Interviewer: How does a nanobody grip a site where exposed strands offer small nonpolar side chains surrounded by charged ones? That is the problem posed by this cystatin domain-containing protein from an unclassified Novosphingobium.

The target sequence is: MRKVIMAIGLALAPPLTAQSVVGGWSEVPGPALASEVGPAARYAVAHLPKPHGKLKTIVGAERQVVAGMNYRMLLVLSDGKRWRVQVWKKLDGTMQLTHFKRVK

The starting nanobody is: QVKLQESGGGLVQPGGSLRLSCASSVPISSLRYMGWYRQAPGKQRELVAGILNYGATHYADSVKGRFTISRDDAKNTVFLQMNSLTTEDTAVYYCNAWDRRSGEWYDYWGQGTQVTVSS

The predicted pose of the binder on its target:
Amino acid sequence: MRKVIMAIGLALAPPLTAQSVVGGWSEVPGPALASEVGPAARYAVAHLPKPHGKLKTIVGAERQVVAGMNYRMLLVLSDGKRWRVQVWKKLDGTMQLTHFKRVK
Amino acid sequence: QVKLQESGGGLVQPGGSLRLSCASSVPISSLRYMGWYRQAPGKQRELVAGILNYGATHYADSVKGRFTISRDDAKNTVFLQMNSLTTEDTAVYYCNAWDRRSGEWYDYWGQGTQVTVSS
Repeated sequence: MRKVIMAIGLALAPPLTAQSVVGGWSEVPGPALASEVGPAARYAVAHLPKPHGKLKTIVGAERQVVAGMNYRMLLVLSDGKRWRVQVWKKLDGTMQLTHFKRVK
Repeated sequence: QVKLQESGGGLVQPGGSLRLSCASSVPISSLRYMGWYRQAPGKQRELVAGILNYGATHYADSVKGRFTISRDDAKNTVFLQMNSLTTEDTAVYYCNAWDRRSGEWYDYWGQGTQVTVSS
């Protein structure tokens, strides 16, 4: 029955503890934004819904230790649009865009 | 509540210069980012320039080399020096700021100042 399969499928969801916050959010200092957050910011822009501009600046970012590192950031793109994004940099070095919202 | 007040707009001939000011009701050192946008009639608002609180700047390609953004923390003011103006620079210029409080980002806008470049 499709209903039984759907219930079993829910049991295969990854544990919430794999995404659990190990620590709080801390600020990435302004001078470190480009070097520390740059790769995650470029990843986020590459995965935003099109059309959008190119990355112009990282206004600010915070980091949170998880299984890897979460980065949440505010971006200004070349078309003047502003985005709040969150990227999970996993322990294996891969990234995932976990949240995005165009501001305004 | 952050209030932004633009000034310095006006009418100027092609090749001329203007200096826009954006005064802030709070110390600009407490704002993460201040920027200038512009909107010409019938066009979308576009980025002009921005400055981060630690001094890093950026510019739209159309204004690089002609416009300079700067800040004066003592006056709580960000400036846009506009040189070598052309008719394509005619627009309403808006000051924008970003503030971060209690884990959230807030943006603020001024009312705009008209710049008209005409013979």

Designer: It has to cover the nonpolar surface while accommodating the charges around it. Every structure and binding effect here is a computational prediction, not a measurement. Numbering runs sequentially along each chain, with no antibody scheme.

Interviewer: The starting design is our baseline, the best so far. What does R32Y+Y54K+W98F do to it?

Designer: The binder's Arg32 forms a salt bridge with target Glu27. Its Tyr54 rests on target Gly30 and Pro31, hydrogen bonding to the glycine backbone, and its Trp98 lies against target Val59, Leu74, Arg82 and Val103. Predicted affinity decreases sharply, and no reliable pose emerges. Losing a charge pair or an aromatic contact could matter, but the three changes cannot be separated.

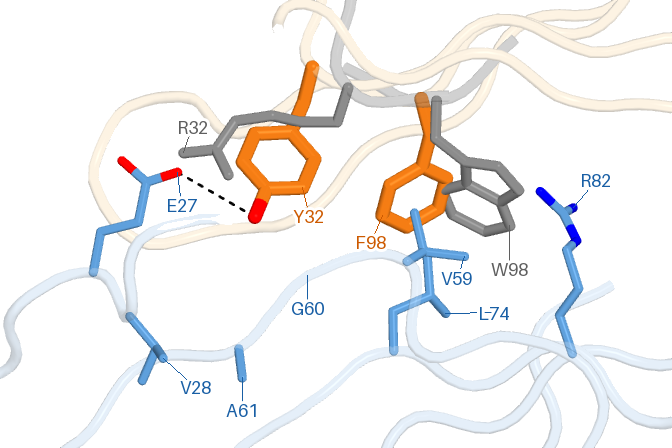
W98F and R32Y are shown near target Glu27, Val59, Leu74 and Arg82, with old side chains gray, new ones orange and target residues blue. Only one of the repeated predictions is pictured each time, with dashes for its possible hydrogen bonds; a bond that most other predictions lack is treated as absent in the text.

Interviewer: What about L52T+Y54R+A56G, all in CDR2?

Designer: The binder's Leu52 touches target Val59, its Tyr54 covers target Gly30 and Pro31, and its Ala56 has no steady partner. The set is predicted to diminish binding greatly, leaving the placement uncertain. Polar replacements may suit those nonpolar contacts poorly, and glycine may loosen the loop.

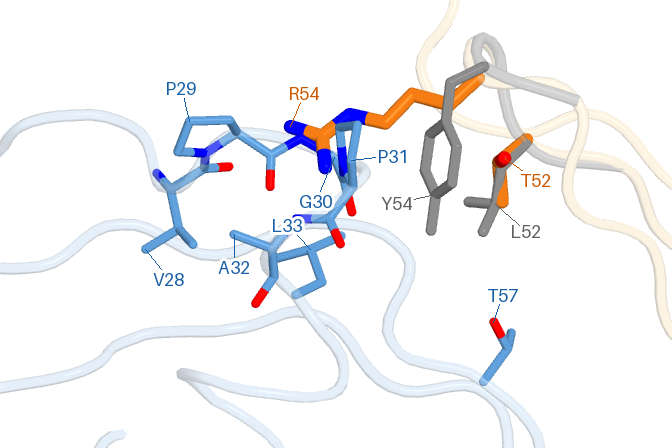
L52T and Y54R are overlaid on the baseline pose near target Gly30, Pro31 and Thr57.

Interviewer: And L52I+W98A+E104F?

Designer: The binder's Leu52 and Trp98 both meet target Val59, with Trp98 also reaching Leu74, Arg82 and Val103. Its Glu104 pairs with target Arg84. Predicted affinity decreases steeply, with no dependable pose. Alanine probably leaves a cavity, though the lost charge or the reshaped side chain at 52 could contribute.

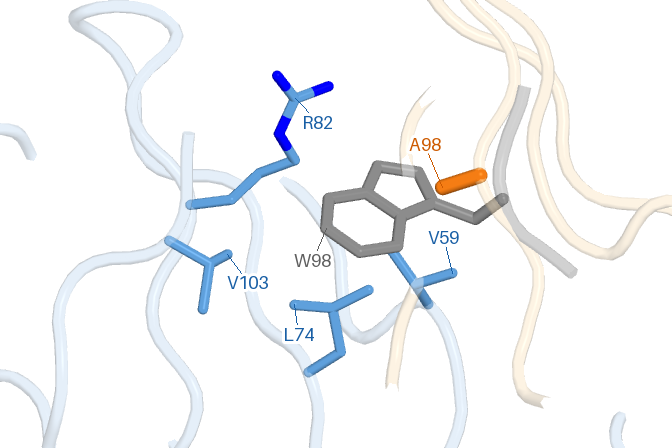
W98A is shown with target Val59, Leu74, Arg82 and Val103.

Interviewer: What happens with H58Y alone?

Designer: The binder's His58, in CDR2, sits against target Lys56 and Thr57. Tyrosine is predicted to diminish binding severely, and the complex has no convincing arrangement. The longer side chain may not fit beside that strand.

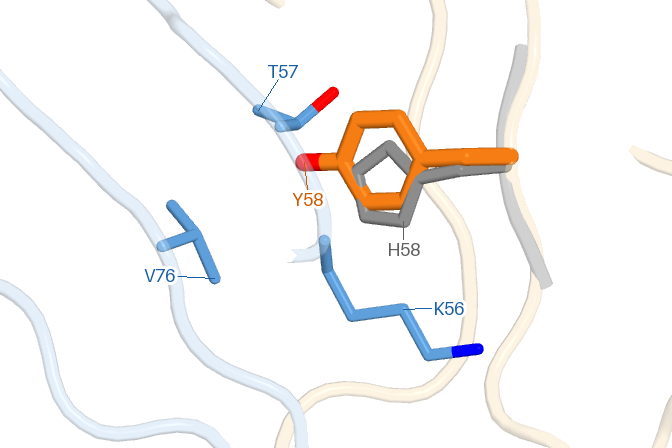
H58Y is shown beside target Lys56, Thr57 and Val76.

Interviewer: How does D107E fare?

Designer: The binder's Asp107, in CDR3, makes a salt bridge with target Arg82. The change is predicted to boost binding and joins the baseline. Glu107 keeps the bridge, and the binder's Arg45 no longer sits close to the like charge of Arg82. The extra methylene may let the pair meet in a more comfortable position.

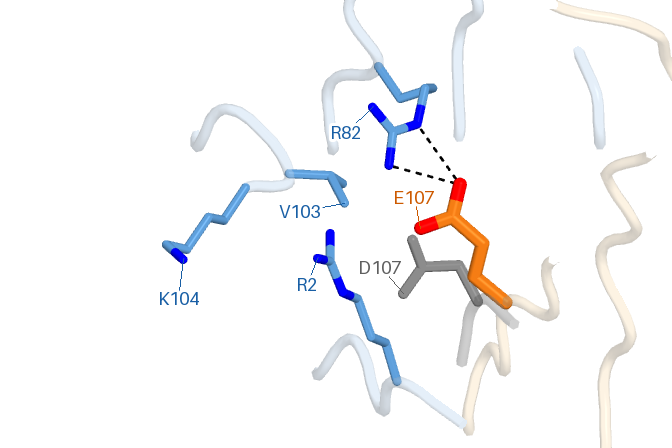
D107E is shown with target Arg82, Val103 and Lys104.

Interviewer: What about Y106D, next door?

Designer: The binder's Tyr106 has no consistent contact with the target. Predicted affinity is essentially unchanged, so the baseline keeps tyrosine. Aspartate finds no partner either, which probably explains why such different chemistry is tolerated.

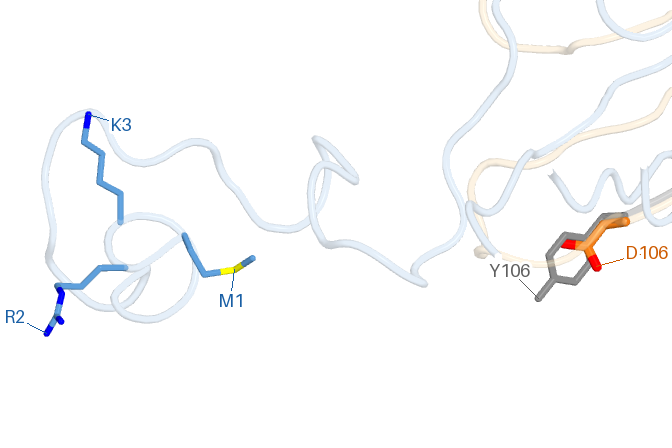
Y106D is shown with target Met1, Arg2 and Lys3.

Interviewer: And E107R?

Designer: The binder's Glu107 is paired with target Arg82. Reversing its charge is predicted to diminish binding drastically, and no trustworthy pose remains. Repulsion probably replaces attraction, consistent with both acids forming the bridge.

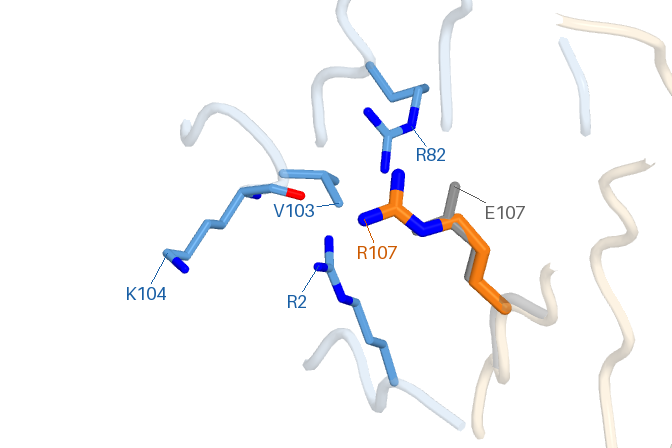
E107R is overlaid on the baseline pose near target Arg82, Val103 and Lys104.

Interviewer: What comes of L52S+Y54N+Y59W?

Designer: The binder's Leu52 contacts target Val59, its Tyr54 contacts target Gly30 and Pro31, and its Tyr59 makes a backbone hydrogen bond to target Lys56. There is a large decrease in predicted affinity, without a settled pose. Serine and asparagine offer much less nonpolar surface, a plausible cause, but the bulky tryptophan may share responsibility.

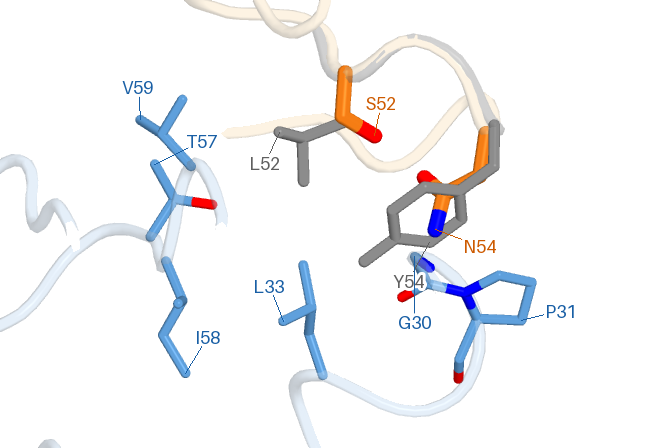
Y54N and L52S are overlaid on the baseline pose near target Gly30, Pro31 and Val59.

Interviewer: What does Y33F do?

Designer: The binder's Tyr33, in CDR1, leans on target Val59. Removing just its hydroxyl is predicted to diminish binding greatly, and the placement becomes unreliable. The contacts do not explain this, since that hydroxyl has no evident hydrogen bond to the target.

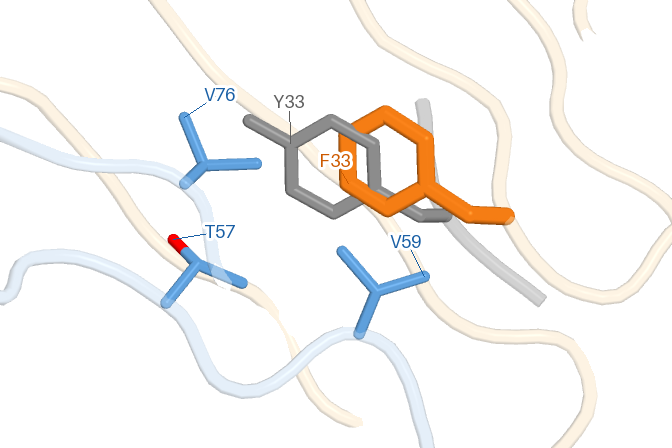
Y33F is shown with target Thr57, Val59 and Val76.

Interviewer: And W98F by itself?

Designer: The binder's Trp98, in CDR3, spans target Val59, Leu74, Arg82 and Val103. Predicted affinity increases, and Phe98 enters the baseline alongside Glu107. It gives up Val103 but keeps the other contacts, so the smaller ring may simply fit better. That suggests the other changes drove the first trial's loss, although the background differed at position 107.

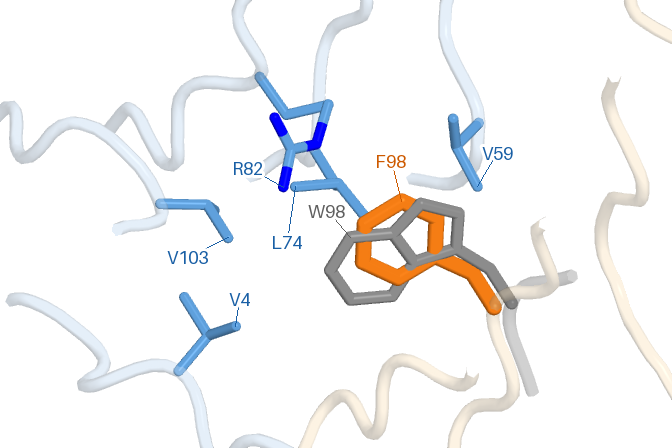
W98F is shown among target Val59, Leu74, Arg82 and Val103.

Interviewer: How about Y54F?

Designer: The binder's Tyr54 covers target Gly30 and Pro31 at a helix and hydrogen bonds to the Gly30 backbone. Predicted affinity stays about level, and the baseline stands. Phenylalanine loses the bond, keeps the packing and also touches target Leu33. The ring seems to matter more than the hydroxyl.

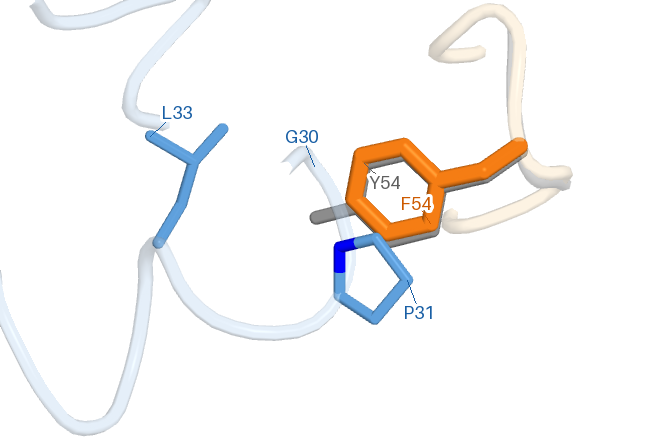
Y54F is shown beside target Gly30, Pro31 and Leu33.

Interviewer: What happens with I28R+Y54F+D99V?

Designer: The binder's Ile28 and Asp99 have no steady target contacts, while its Tyr54 sits on the helix as before. Together the changes are predicted to boost binding, and all three are carried forward. Phe54 stays on target Gly30 and Pro31, and neither Arg28 nor Val99 gains a partner.

Elsewhere, the binder's Arg100 gains a salt bridge with target Glu27, packs against Glu27 and Glu62, and escapes the like charge of target Arg72. The binder's Trp105 loses contact with target Arg84. Since Y54F alone is neutral, the other changes may help indirectly, perhaps by repositioning CDR3, but neither is isolated.

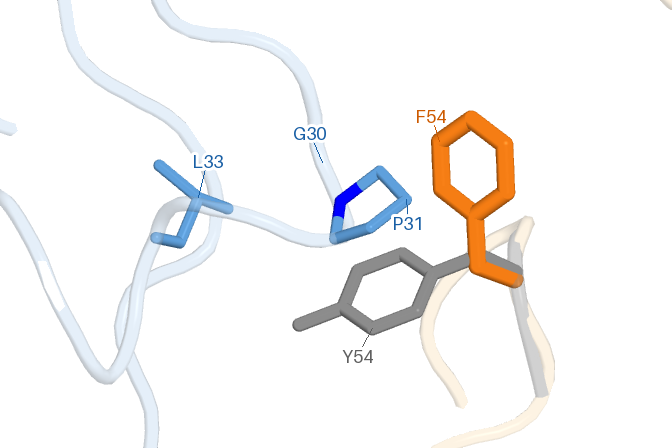
Y54F is shown with target Gly30, Pro31 and Leu33.

Interviewer: And F54W on that baseline?

Designer: The binder's Phe54 lies over target Gly30 and Pro31. Tryptophan makes no appreciable difference to predicted affinity, so phenylalanine stays. Trp54 keeps the packing and restores a hydrogen bond to the Gly30 backbone, again suggesting that this bond adds little.

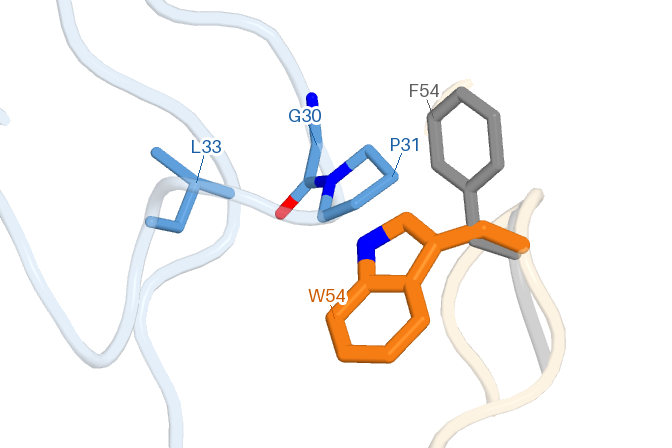
F54W is shown near target Gly30, Pro31 and Leu33.

Interviewer: What does W105V do?

Designer: The binder's Trp105, in CDR3, covers target Val59, Gly60 and Leu74 and hydrogen bonds to target Glu62. Predicted affinity decreases heavily, with no credible pose. Glycine leaves room for a flat ring to lie close against the strand. Valine, though nonpolar, probably cannot cover that area, and its side chain cannot donate the bond.

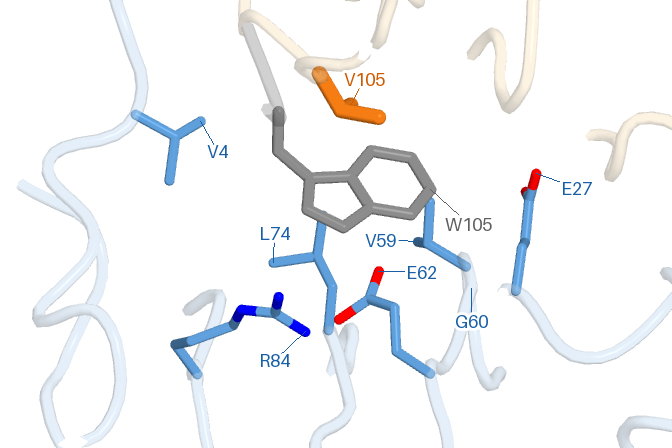
W105V is overlaid on the baseline pose near target Val59, Gly60, Glu62 and Leu74.

Interviewer: What about Y33H+Y59G+Y106N?

Designer: The binder's Tyr33 now touches target Val59 and Val76, its Tyr59 bonds through the backbone to target Lys56, and its Tyr106 has no steady partner. The combination is predicted to diminish binding substantially. His33 keeps Val59 but loses Val76, Gly59 retains the backbone bond, and Asn106 stays unengaged. Reduced packing at 33 or added flexibility at 59 could be responsible. Position 106 seems less likely, given its earlier tolerance of aspartate.

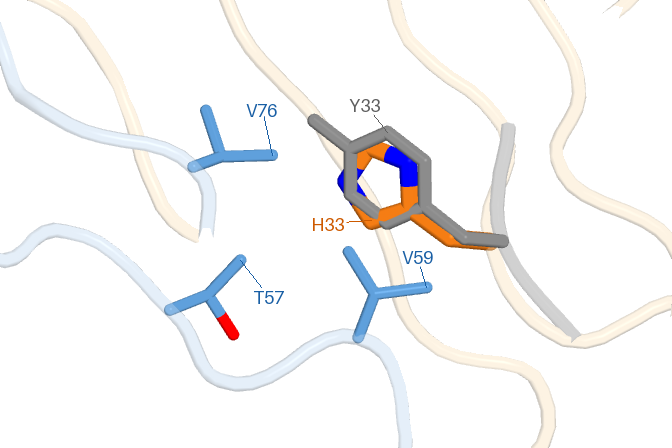
Y33H is shown with target Thr57, Val59 and Val76.

Interviewer: And W105N?

Designer: The binder's Trp105 again starts on target Val59, Gly60 and Leu74, bonded to Glu62. Asparagine brings a steep decrease in predicted affinity and no well-defined pose. It can donate a hydrogen bond but is short and polar. Taken with valine, this suggests that the site needs the broad indole ring.

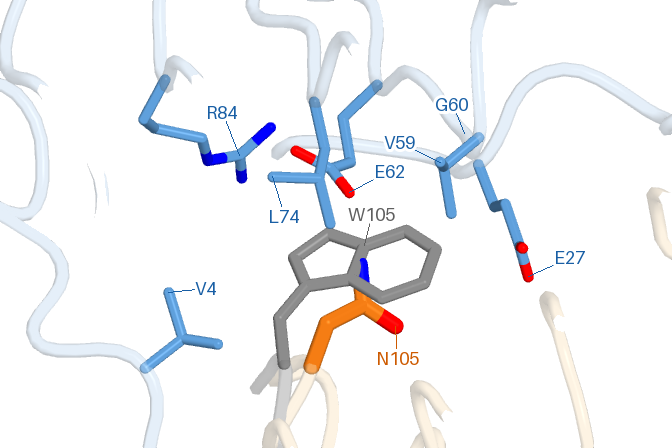
W105N is overlaid on the baseline pose near target Val59, Gly60, Glu62 and Leu74.

Interviewer: Which design comes out best overall?

Designer: The one carrying I28R+Y54F+W98F+D99V+D107E. Its predicted affinity is far higher than the starting design's, and its modelled interface is confident.

Its sequence is: QVKLQESGGGLVQPGGSLRLSCASSVPRSSLRYMGWYRQAPGKQRELVAGILNFGATHYADSVKGRFTISRDDAKNTVFLQMNSLTTEDTAVYYCNAFVRRSGEWYEYWGQGTQVTVSS

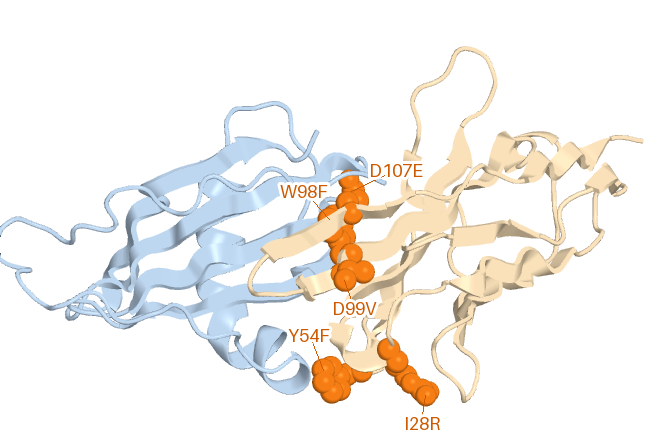
The whole final complex is shown with the target pale blue, the binder pale orange and the side chains that differ from the start as orange spheres.

Interviewer: So what does this target want from a binder?

Designer: The predictions favor nonpolar cover for target Val59 and Leu74. The binder's Phe98 and Trp105 reach both, and its Tyr33 and Leu52 also meet Val59. Phenylalanine beats tryptophan at binder position 98, whereas 105 favors tryptophan over the smaller residues tried. Over target Gly30 and Pro31, any of tyrosine, phenylalanine or tryptophan serves at binder position 54.

Around that center, they favor complementary charges. Binder position 107 needs an acid facing target Arg82, preferably glutamate. The best design also pairs its Arg32 with target Glu27, Arg100 with target Glu27 and Glu62, and Asp61 with target Lys56, though none of those pairs is tested alone. Its Arg45 is again near target Arg82, so that repulsion remains unresolved.

On the binder, the predictions argue against a positive charge at 107, shrinking Trp105, and even the modest-looking Y33F and H58Y. Polar replacements at 52 and nonaromatic ones at 54 also fare poorly, although that evidence comes only from combined changes.